Nanobody Edits Against a Gamma-Glutamylcyclotransferase AIG2-Like Protein

The target is a gamma-glutamylcyclotransferase AIG2-like domain-containing protein, possibly just one domain of it.

Target sequence: MFAIVYGTLKQGHSNNGILKNSKFVVGGVVRGFKLYYAGFPVAAPSEGDCIKVEVWDIGNPENDKTATETLQRLDWLEGYREDAPDGSMYLRKPVTVFTDDGGRVEGQMYVGNSRSWRDFKAMREMGKDETGIYQWP

Starting nanobody, numbered sequentially along the chain: EVQLVESGGGLVQPGGSLRLSCAASDYTFSDLDMGWYRQAPGKGREFVAAIFTDGLIAYADSVKGRFTISRDNSKNTVYLQMNSLRAEDTAVYYCAANDPLKGSKDYWGQGTQVTVSS

Folding the sequences together gives this model.
């Protein structure tokens, strides 16, 4: 399973230690999203926009206890409840990453749950890099 | 069944400090990941800090450097030391617990109000 991270879970960031038993694979971009700032990054759907991400291999949560623990800690950090997704802060969703080496991979990314947030447009938008891609510094 | 009881909330001036406590009712406390969330009026519940069973700590970027989470397993208690408080820290603060090996069953306290106002 690939975890797709764009914020505090990135290498060198405050929460990367949750991925301590996982392996960085490659950087890339996810299309159709932008980033908002709410004291932390919130990815939201936005046609024509892109966010910069990292791809992490967490192992197989279905049959590896370490991978199960990593996924559960990620879900808890993001406030995702698989059994009650409508009440979650973030939703864990399948996304396609266009990788920096020219390939593509499928992974899971945490995106803002529109049902848990009143209005994304009232939040501060993150800045783009010189290529027009949203990034958490 | 784990029950969580928060305390230590109150009214404080900007730049001030508060220490939140969360007492757990179950002596399996050392098997639980512990954390704090907060919810301001009209906003979703947001992650603040977590302390995991293996000693790993996580913070929201908005509180990093100002807030410190710690735990005392002998007292079944998790703490949140909040320094350099700002108006935007005003929220109900919830203690949360999760057993990382027994699925996604979460335990929540009823919350304690923190108000930062001059």
């Amino acid at each position: 399973m690939f975890a797709i991270v764009y914020g505090t879970l990135k290498q060198g960031h405050s929460n990367n230690g949750i991925l301590k038993n996982s392996k960085f694979v490659v950087g890339g971009v996810v299309r159709g999203f932008k980033l908002y700032y709410a004291g932390f990054p919130v990815a939201a759907p936005s046609e024509g926009d892109c966010i910069k991400v990292e791809v992490w291999d967490i192992g197989n949560p279905e049959n590896d206890k370490t991978a199960t623990e990593t996924l559960q800690r990620l879900d808890w950090l993001e406030g995702y409840r698989e059994d009650a997704p409508d009440g979650s802060m973030y939703l864990r969703k399948p996304v396609t990453v266009f990788t920096d080496d020219g390939g593509r991979v499928e992974g899971q990314m945490y995106v803002g749950n529109s049902r848990s947030w009143r209005d994304f447009k009232a939040m501060r938008e993150m800045g783009k890099d010189e290529t027009g891609i949203y990034q958490w510094p | 069944e784990v029950q969580l009881v928060e305390s230590g909330g109150g009214l404080v001036q900007p730049g001030g400090s508060l220490r939140l406590s969360c007492a757990a009712s179950d002596y399996t406390f050392s098997d639980l990941d512990m954390g704090w969330y907060r919810q301001a009026p009209g906003k979703g519940r947001e992650f603040v800090a977590a302390i995991f069973t293996d000693g790993l700590i996580a913070y929201a970027d908005s509180v990093k450097g100002r807030f410190t989470i710690s735990r005392d397993n002998s007292k079944n208690t998790v703490y949140l030391q909040m320094n350099s408080l700002r108006a935007e820290d005003t929220a109900v603060y919830y203690c949360a617990a999760n057993d990382p090996l027994k699925g996604s069953k979460d335990y929540w306290g009823q919350g304690t109000q923190v108000t930062v106002s001059s």

All structures and changes in binding described here are computational predictions rather than experimental observations.

(1) The edits A50->P/G103->Y are disfavored by the calculation relative to the starting design, which remains the reference. Originally the binder's A50, in CDR2, rests against target W76, and its G103, in CDR3, grazes target Q72. The variant cannot be placed reliably on the target. Proline may disturb the backbone at position 50, or tyrosine may be too large for a glycine site, but the pair does not separate these possibilities.

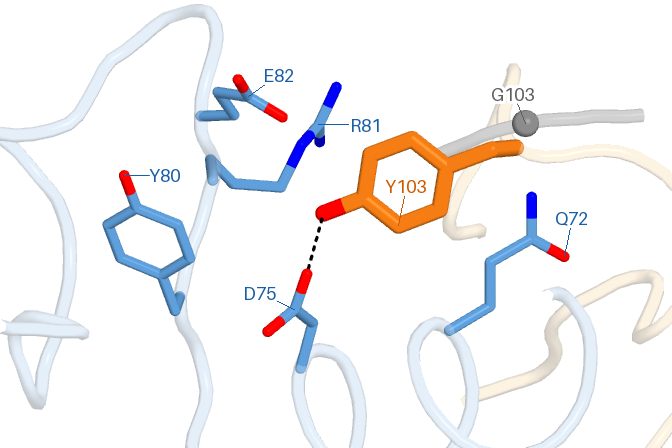
G103->Y near target Q72, D75 and R81, with the old side chain in gray, the new one in orange and target residues in blue. These views use one predicted model apiece and draw its polar contacts as dashes; a bond that most other predictions lack is treated as absent in the text.

(2) The calculation strongly disfavors D33->L/D54->S/L56->D/N98->I. In the reference, binder D33 (CDR1) forms a salt bridge with target R73 and lies against W76, while binder D54 pairs with target K20 and R73. The binder's L56 covers target G17 and I18, and its N98 meets W76. No dependable binding arrangement emerges for the variant. Removing acidic partners from basic residues while putting a charge on a nonpolar patch is a plausible cause.

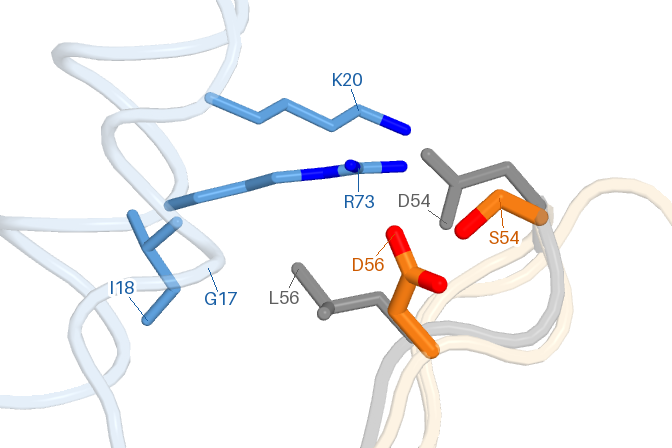
L56->D and D54->S, superimposed on the earlier design's pose, beside target G17, I18, K20 and R73.

(3) Y59->Q/P100->L/D106->E is favored by the calculation and becomes the reference. Binder position 59 keeps its hydrogen bond to target N15, which uses the backbone and so can survive a change of side chain. In CDR3, L100 extends the proline's contact with target E69 to include Q72, and binder S104 now meets Q72 as well. The binder's E106 retains the salt bridge to target R81 and adds a hydrogen bond to W76. Longer reach in CDR3 probably helps, although no edit is tested alone.

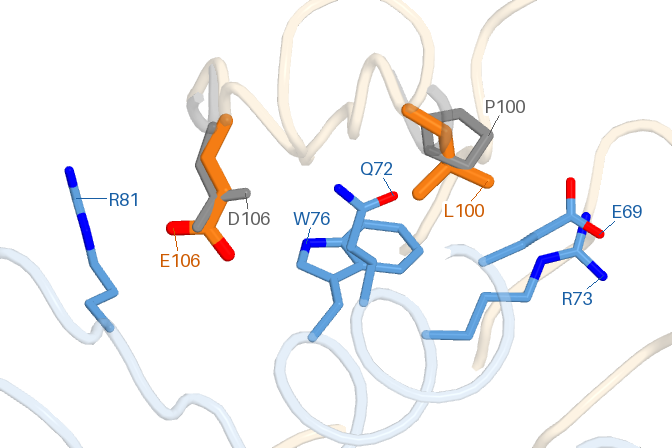
P100->L and D106->E with target E69, Q72, R73, W76 and R81.

(4) With I57->P/L100->I, the calculation shows no clear preference, and the reference is retained. Binder position 57, in CDR2, has no persistent target contact as either residue, and I100 lies against target E69 and Q72 just as leucine does. In the framework, binder D61 trades its hydrogen bond to target S14 for bonds to target Y37 and G39. Position 100 appears to accept either branched aliphatic side chain.

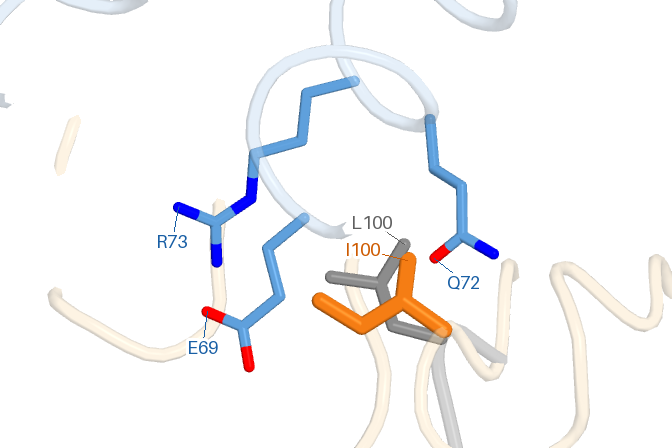
L100->I next to target E69, Q72 and R73.

(5) G35->S/D54->S/I57->L is heavily disfavored, and is not kept. The binder's G35, in CDR1, only brushes target W76, its I57 makes no lasting contact, and its D54 forms salt bridges with target K20 and R73. The variant's position on the target is uncertain. As in step 2, serine at 54 removes a charge suited to this basic site, though adding a side chain beside W76 could also contribute.

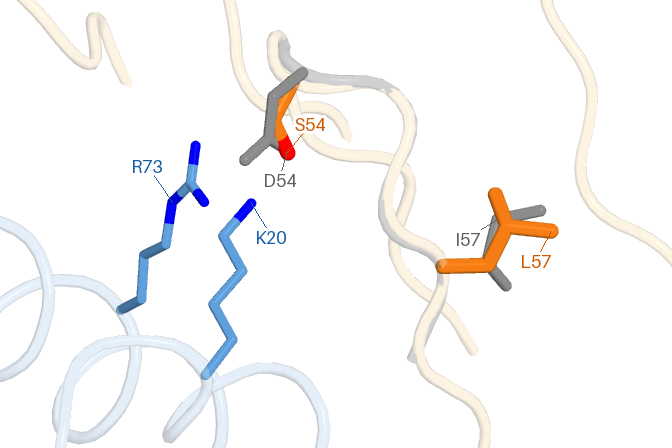
D54->S and I57->L, overlaid on the earlier design's pose, with target K20 and R73.

(6) The CDR2 pair F52->Y/A58->M is also disfavored by a wide margin. Binder F52 sits among target I18, R73 and W76, all in helices, while binder A58 lies at the edge of contact with target N15, I18 and L77. The calculation settles on no trustworthy complex. Both edits add volume, and tyrosine adds a hydroxyl that needs a polar partner, so the result may reflect a closely fitted surface with little spare room.

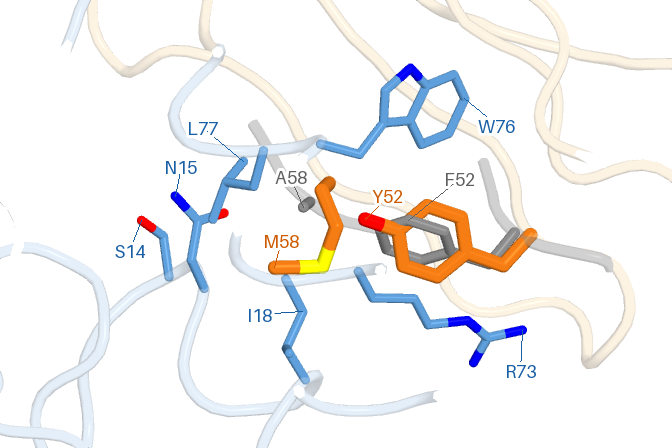
F52->Y and A58->M among target N15, I18, R73, W76 and L77.

(7) The calculation favors D54->E/L101->N, and both edits enter the reference. Binder E54 preserves the salt bridges to target K20 and R73, and its longer side chain now also lies along K20. In CDR3, N101 comes just within reach of target K65, where leucine had no regular contact. Binder D61 loses its hydrogen bond to target S14. Keeping the charge while adding contact is the likelier source of the gain, but N101 may share the credit.

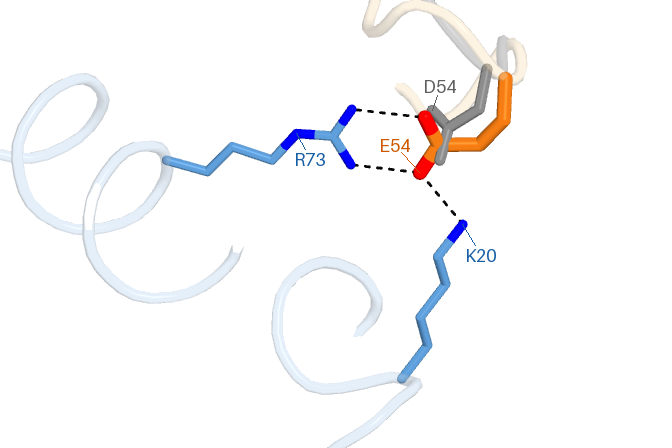
D54->E with target K20 and R73.

(8) For E54->G/A58->S/N98->Y/L100->P, the outcome is sharply unfavorable. The edits remove the binder's E54 salt bridges to target K20 and R73 and undo the leucine that meets target E69 and Q72. They also put a hydroxyl near target N15, I18 and L77, and a large ring where binder N98 touches target W76. With no credible model of the complex, the loss cannot be assigned to any one change.

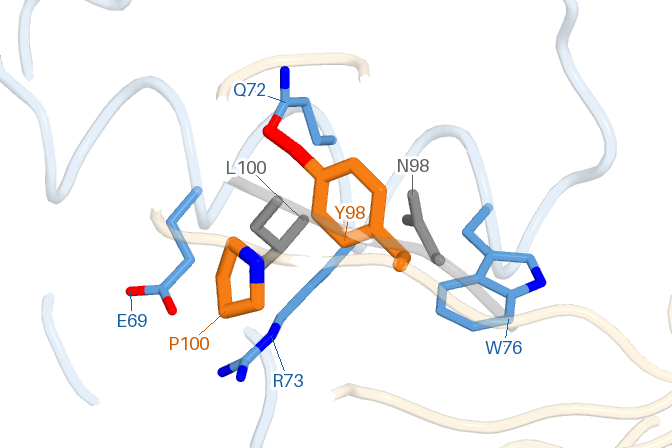
N98->Y and L100->P facing target E69, Q72, R73 and W76.

(9) I57->L/N98->L is disfavored by the calculation, leaving the reference unchanged. Binder L57 makes a faint new contact with target S14, and L98 rests against target W76 as asparagine did. However, the binder's Y37 and E106 both lose their hydrogen bonds to W76. The leucines thus gain little contact while polar interactions nearby disappear, which may account for the result without showing which edit is responsible.

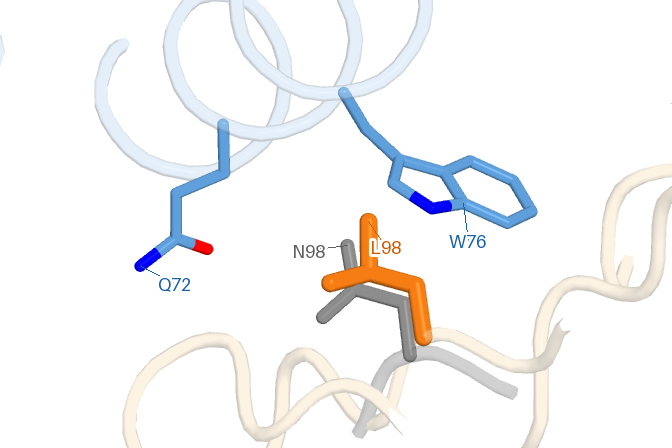
N98->L beside target Q72 and W76.

(10) The calculation disfavors L56->F/S104->A, so neither edit is retained. The binder's F56 covers target G17 and I18, as leucine did, and its A104 still meets target Q72. Binder D61 even regains its hydrogen bond to target S14. These contacts do not explain the decline, though the larger ring evidently finds no additional partner.

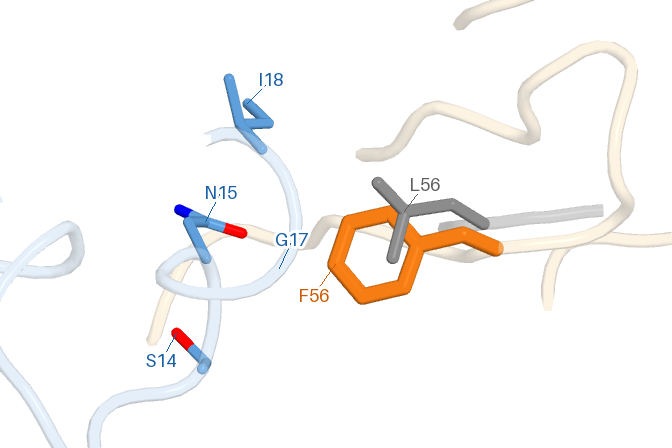
L56->F near target S14, N15, G17 and I18.

(11) A50->Q/A96->Y proves strongly disfavored. In the reference, both binder alanines, one in CDR2 and one in CDR3, are in light contact with target W76. Their replacements yield no reliable placement of the nanobody. A light contact need not mean a vacancy to fill: these small residues probably leave the space that the tryptophan ring occupies.

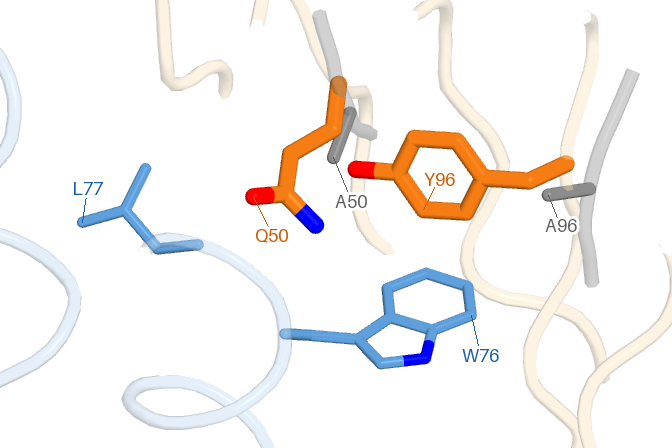
A96->Y and A50->Q around target W76 and L77.

(12) F52->P/L100->M is likewise disfavored by a large margin, and the bound arrangement is left unresolved. Proline removes the binder ring that spans target I18, R73 and W76, and it constrains the CDR2 backbone. Methionine keeps a nonpolar side chain at the binder position facing target E69 and Q72. The edit at 52 is the more drastic and the likelier cause, although it is not isolated.

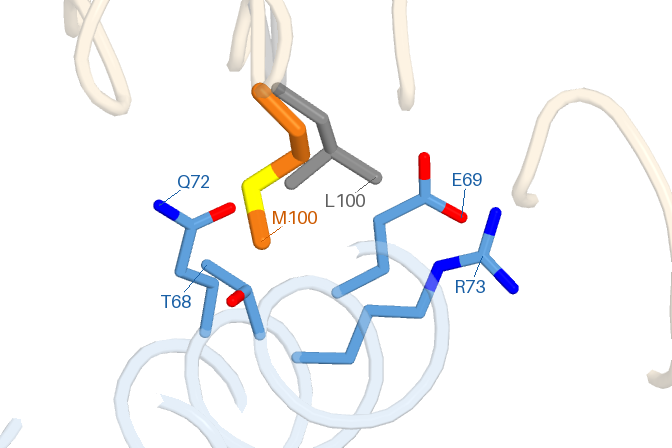
L100->M, placed on the earlier design's pose, with target T68, E69, Q72 and R73.

(13) D31->E/N98->L/S104->G/K105->Y is favored by the calculation, and all these edits are carried into the reference. Binder positions 31 and 105 have no sustained target contact before or after. The binder's L98 now lies against target R73 as well as W76. G104 largely withdraws from target Q72, but the backbone of binder G103 gains a hydrogen bond to it. Binder A50 and E106 settle against W76, while hydrogen bonds are lost from binder Y37 and E106 to W76 and from binder T53 to R73. Because N98->L also appears in the disfavored step 9, its value may depend on its neighbors; glycine at 104 could let CDR3 adopt a closer fit.

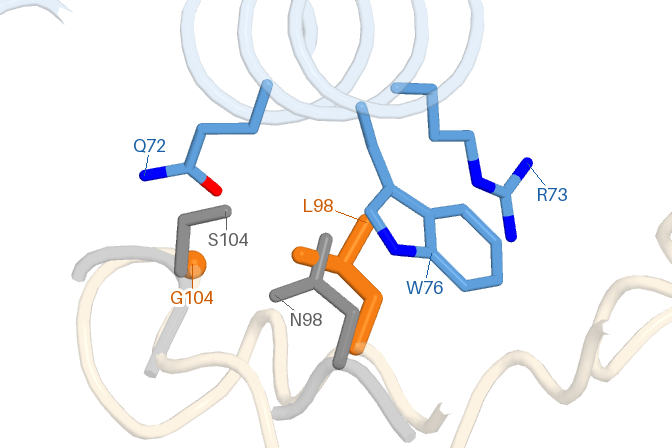
N98->L and S104->G alongside target Q72, R73 and W76.

(14) The calculation weighs heavily against E54->D/L56->G/L100->P/E106->D. Binder D54 keeps the salt bridge to target K20 but loses R73, and G56 leaves target G17 and I18 uncovered. The binder's P100 only skims target E69 and Q72, no longer reaching R73, while its D106 holds target R81 but loses W76. Binder A50 and F52 also part from W76, and D61 switches its hydrogen bond from target Y37 to S14. Shortening several side chains together seems to loosen the whole interface.

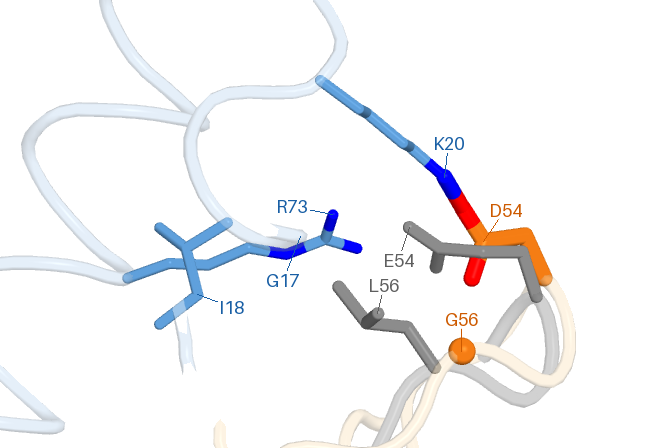
E54->D and L56->G with target G17, I18, K20 and R73.

(15) D33->L/L56->T/A58->L is strongly disfavored and is discarded. As in step 2, binder position 33 loses the charge that pairs with target R73. Binder position 56 becomes smaller and more polar opposite target G17 and I18, and position 58 grows beside target N15, I18 and L77. No convincing complex is obtained, so lost charge, reduced nonpolar contact and crowding all remain possible explanations.

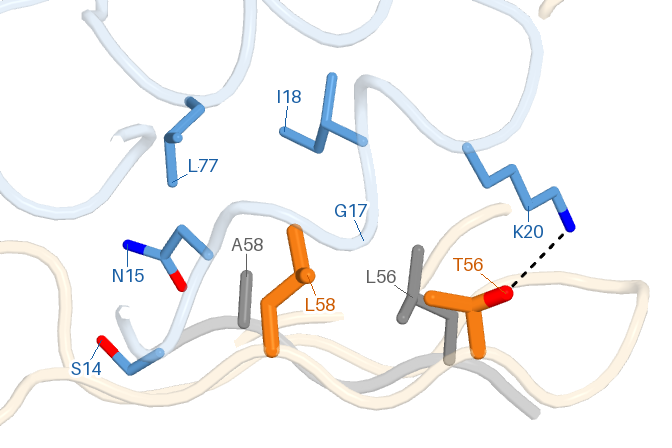
A58->L and L56->T near target N15, G17, I18 and L77.

(16) The CDR3 pair A97->L/L98->I is markedly disfavored by the calculation, and the reference stands. Binder L97 remains as marginal to target W76 as alanine was, while I98 keeps W76 but loses R73. Binder Y37 recovers its hydrogen bond to W76, yet binder L100 leaves target Q72 and binder D61 loses target Y37 and W136. Isoleucine's branch near the backbone, or the added bulk at 97, may shift the loop and with it the nanobody's seating.

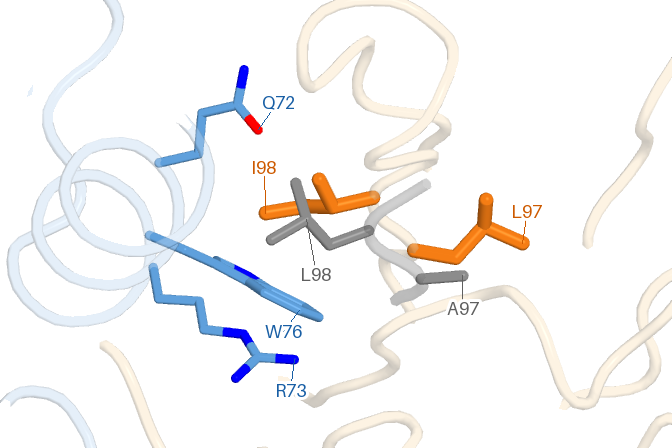
L98->I and A97->L by target Q72, R73 and W76.

The best design overall is that of step 13, which combines the edits of steps 3, 7 and 13. It is predicted to bind far better than the starting nanobody, with moderate confidence in the modelled interface.

Final sequence: EVQLVESGGGLVQPGGSLRLSCAASDYTFSELDMGWYRQAPGKGREFVAAIFTEGLIAQADSVKGRFTISRDNSKNTVYLQMNSLRAEDTAVYYCAALDLNKGGYEYWGQGTQVTVSS

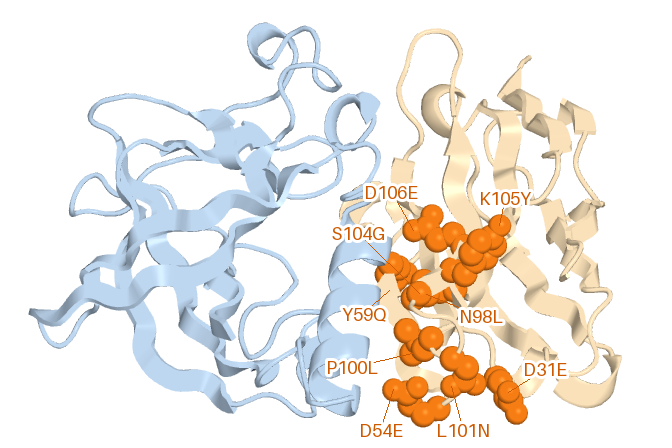
The whole final complex, with the target in pale blue, the binder in pale orange and side chains that differ from the start as orange spheres.

The predictions favor a binder that encloses target W76 and the neighboring R73, although every preference comes from combined edits. Binder F52 and L98 contact both residues, with leucine at 98 favored only alongside the other step 13 edits. Small residues at binder positions 35, 50, 96 and 97 appear to leave room for the tryptophan. The target's basic residues call for acidic partners: D33 for R73, E54 for K20 and R73, and E106 for R81, with the glutamates adding contact through their length. Branched aliphatic side chains suit binder position 56, where leucine covers target G17 and I18, and position 100, where leucine or isoleucine meets target E69 and Q72.

The binder's backbone contributes through Q59 to target N15 and G103 to target Q72. Its framework, left unedited, also takes part: Y37 meets target W76, with a hydrogen bond present again in the final model, E46 meets target F40, F47 meets target L77, and D61 and S62 bond to target G39. The predictions argue against removing the charges at binder positions 33 and 54, replacing F52 or L56, enlarging A58 or the small residues around target W76, and shortening the side chains that reach the target from CDR2 and CDR3.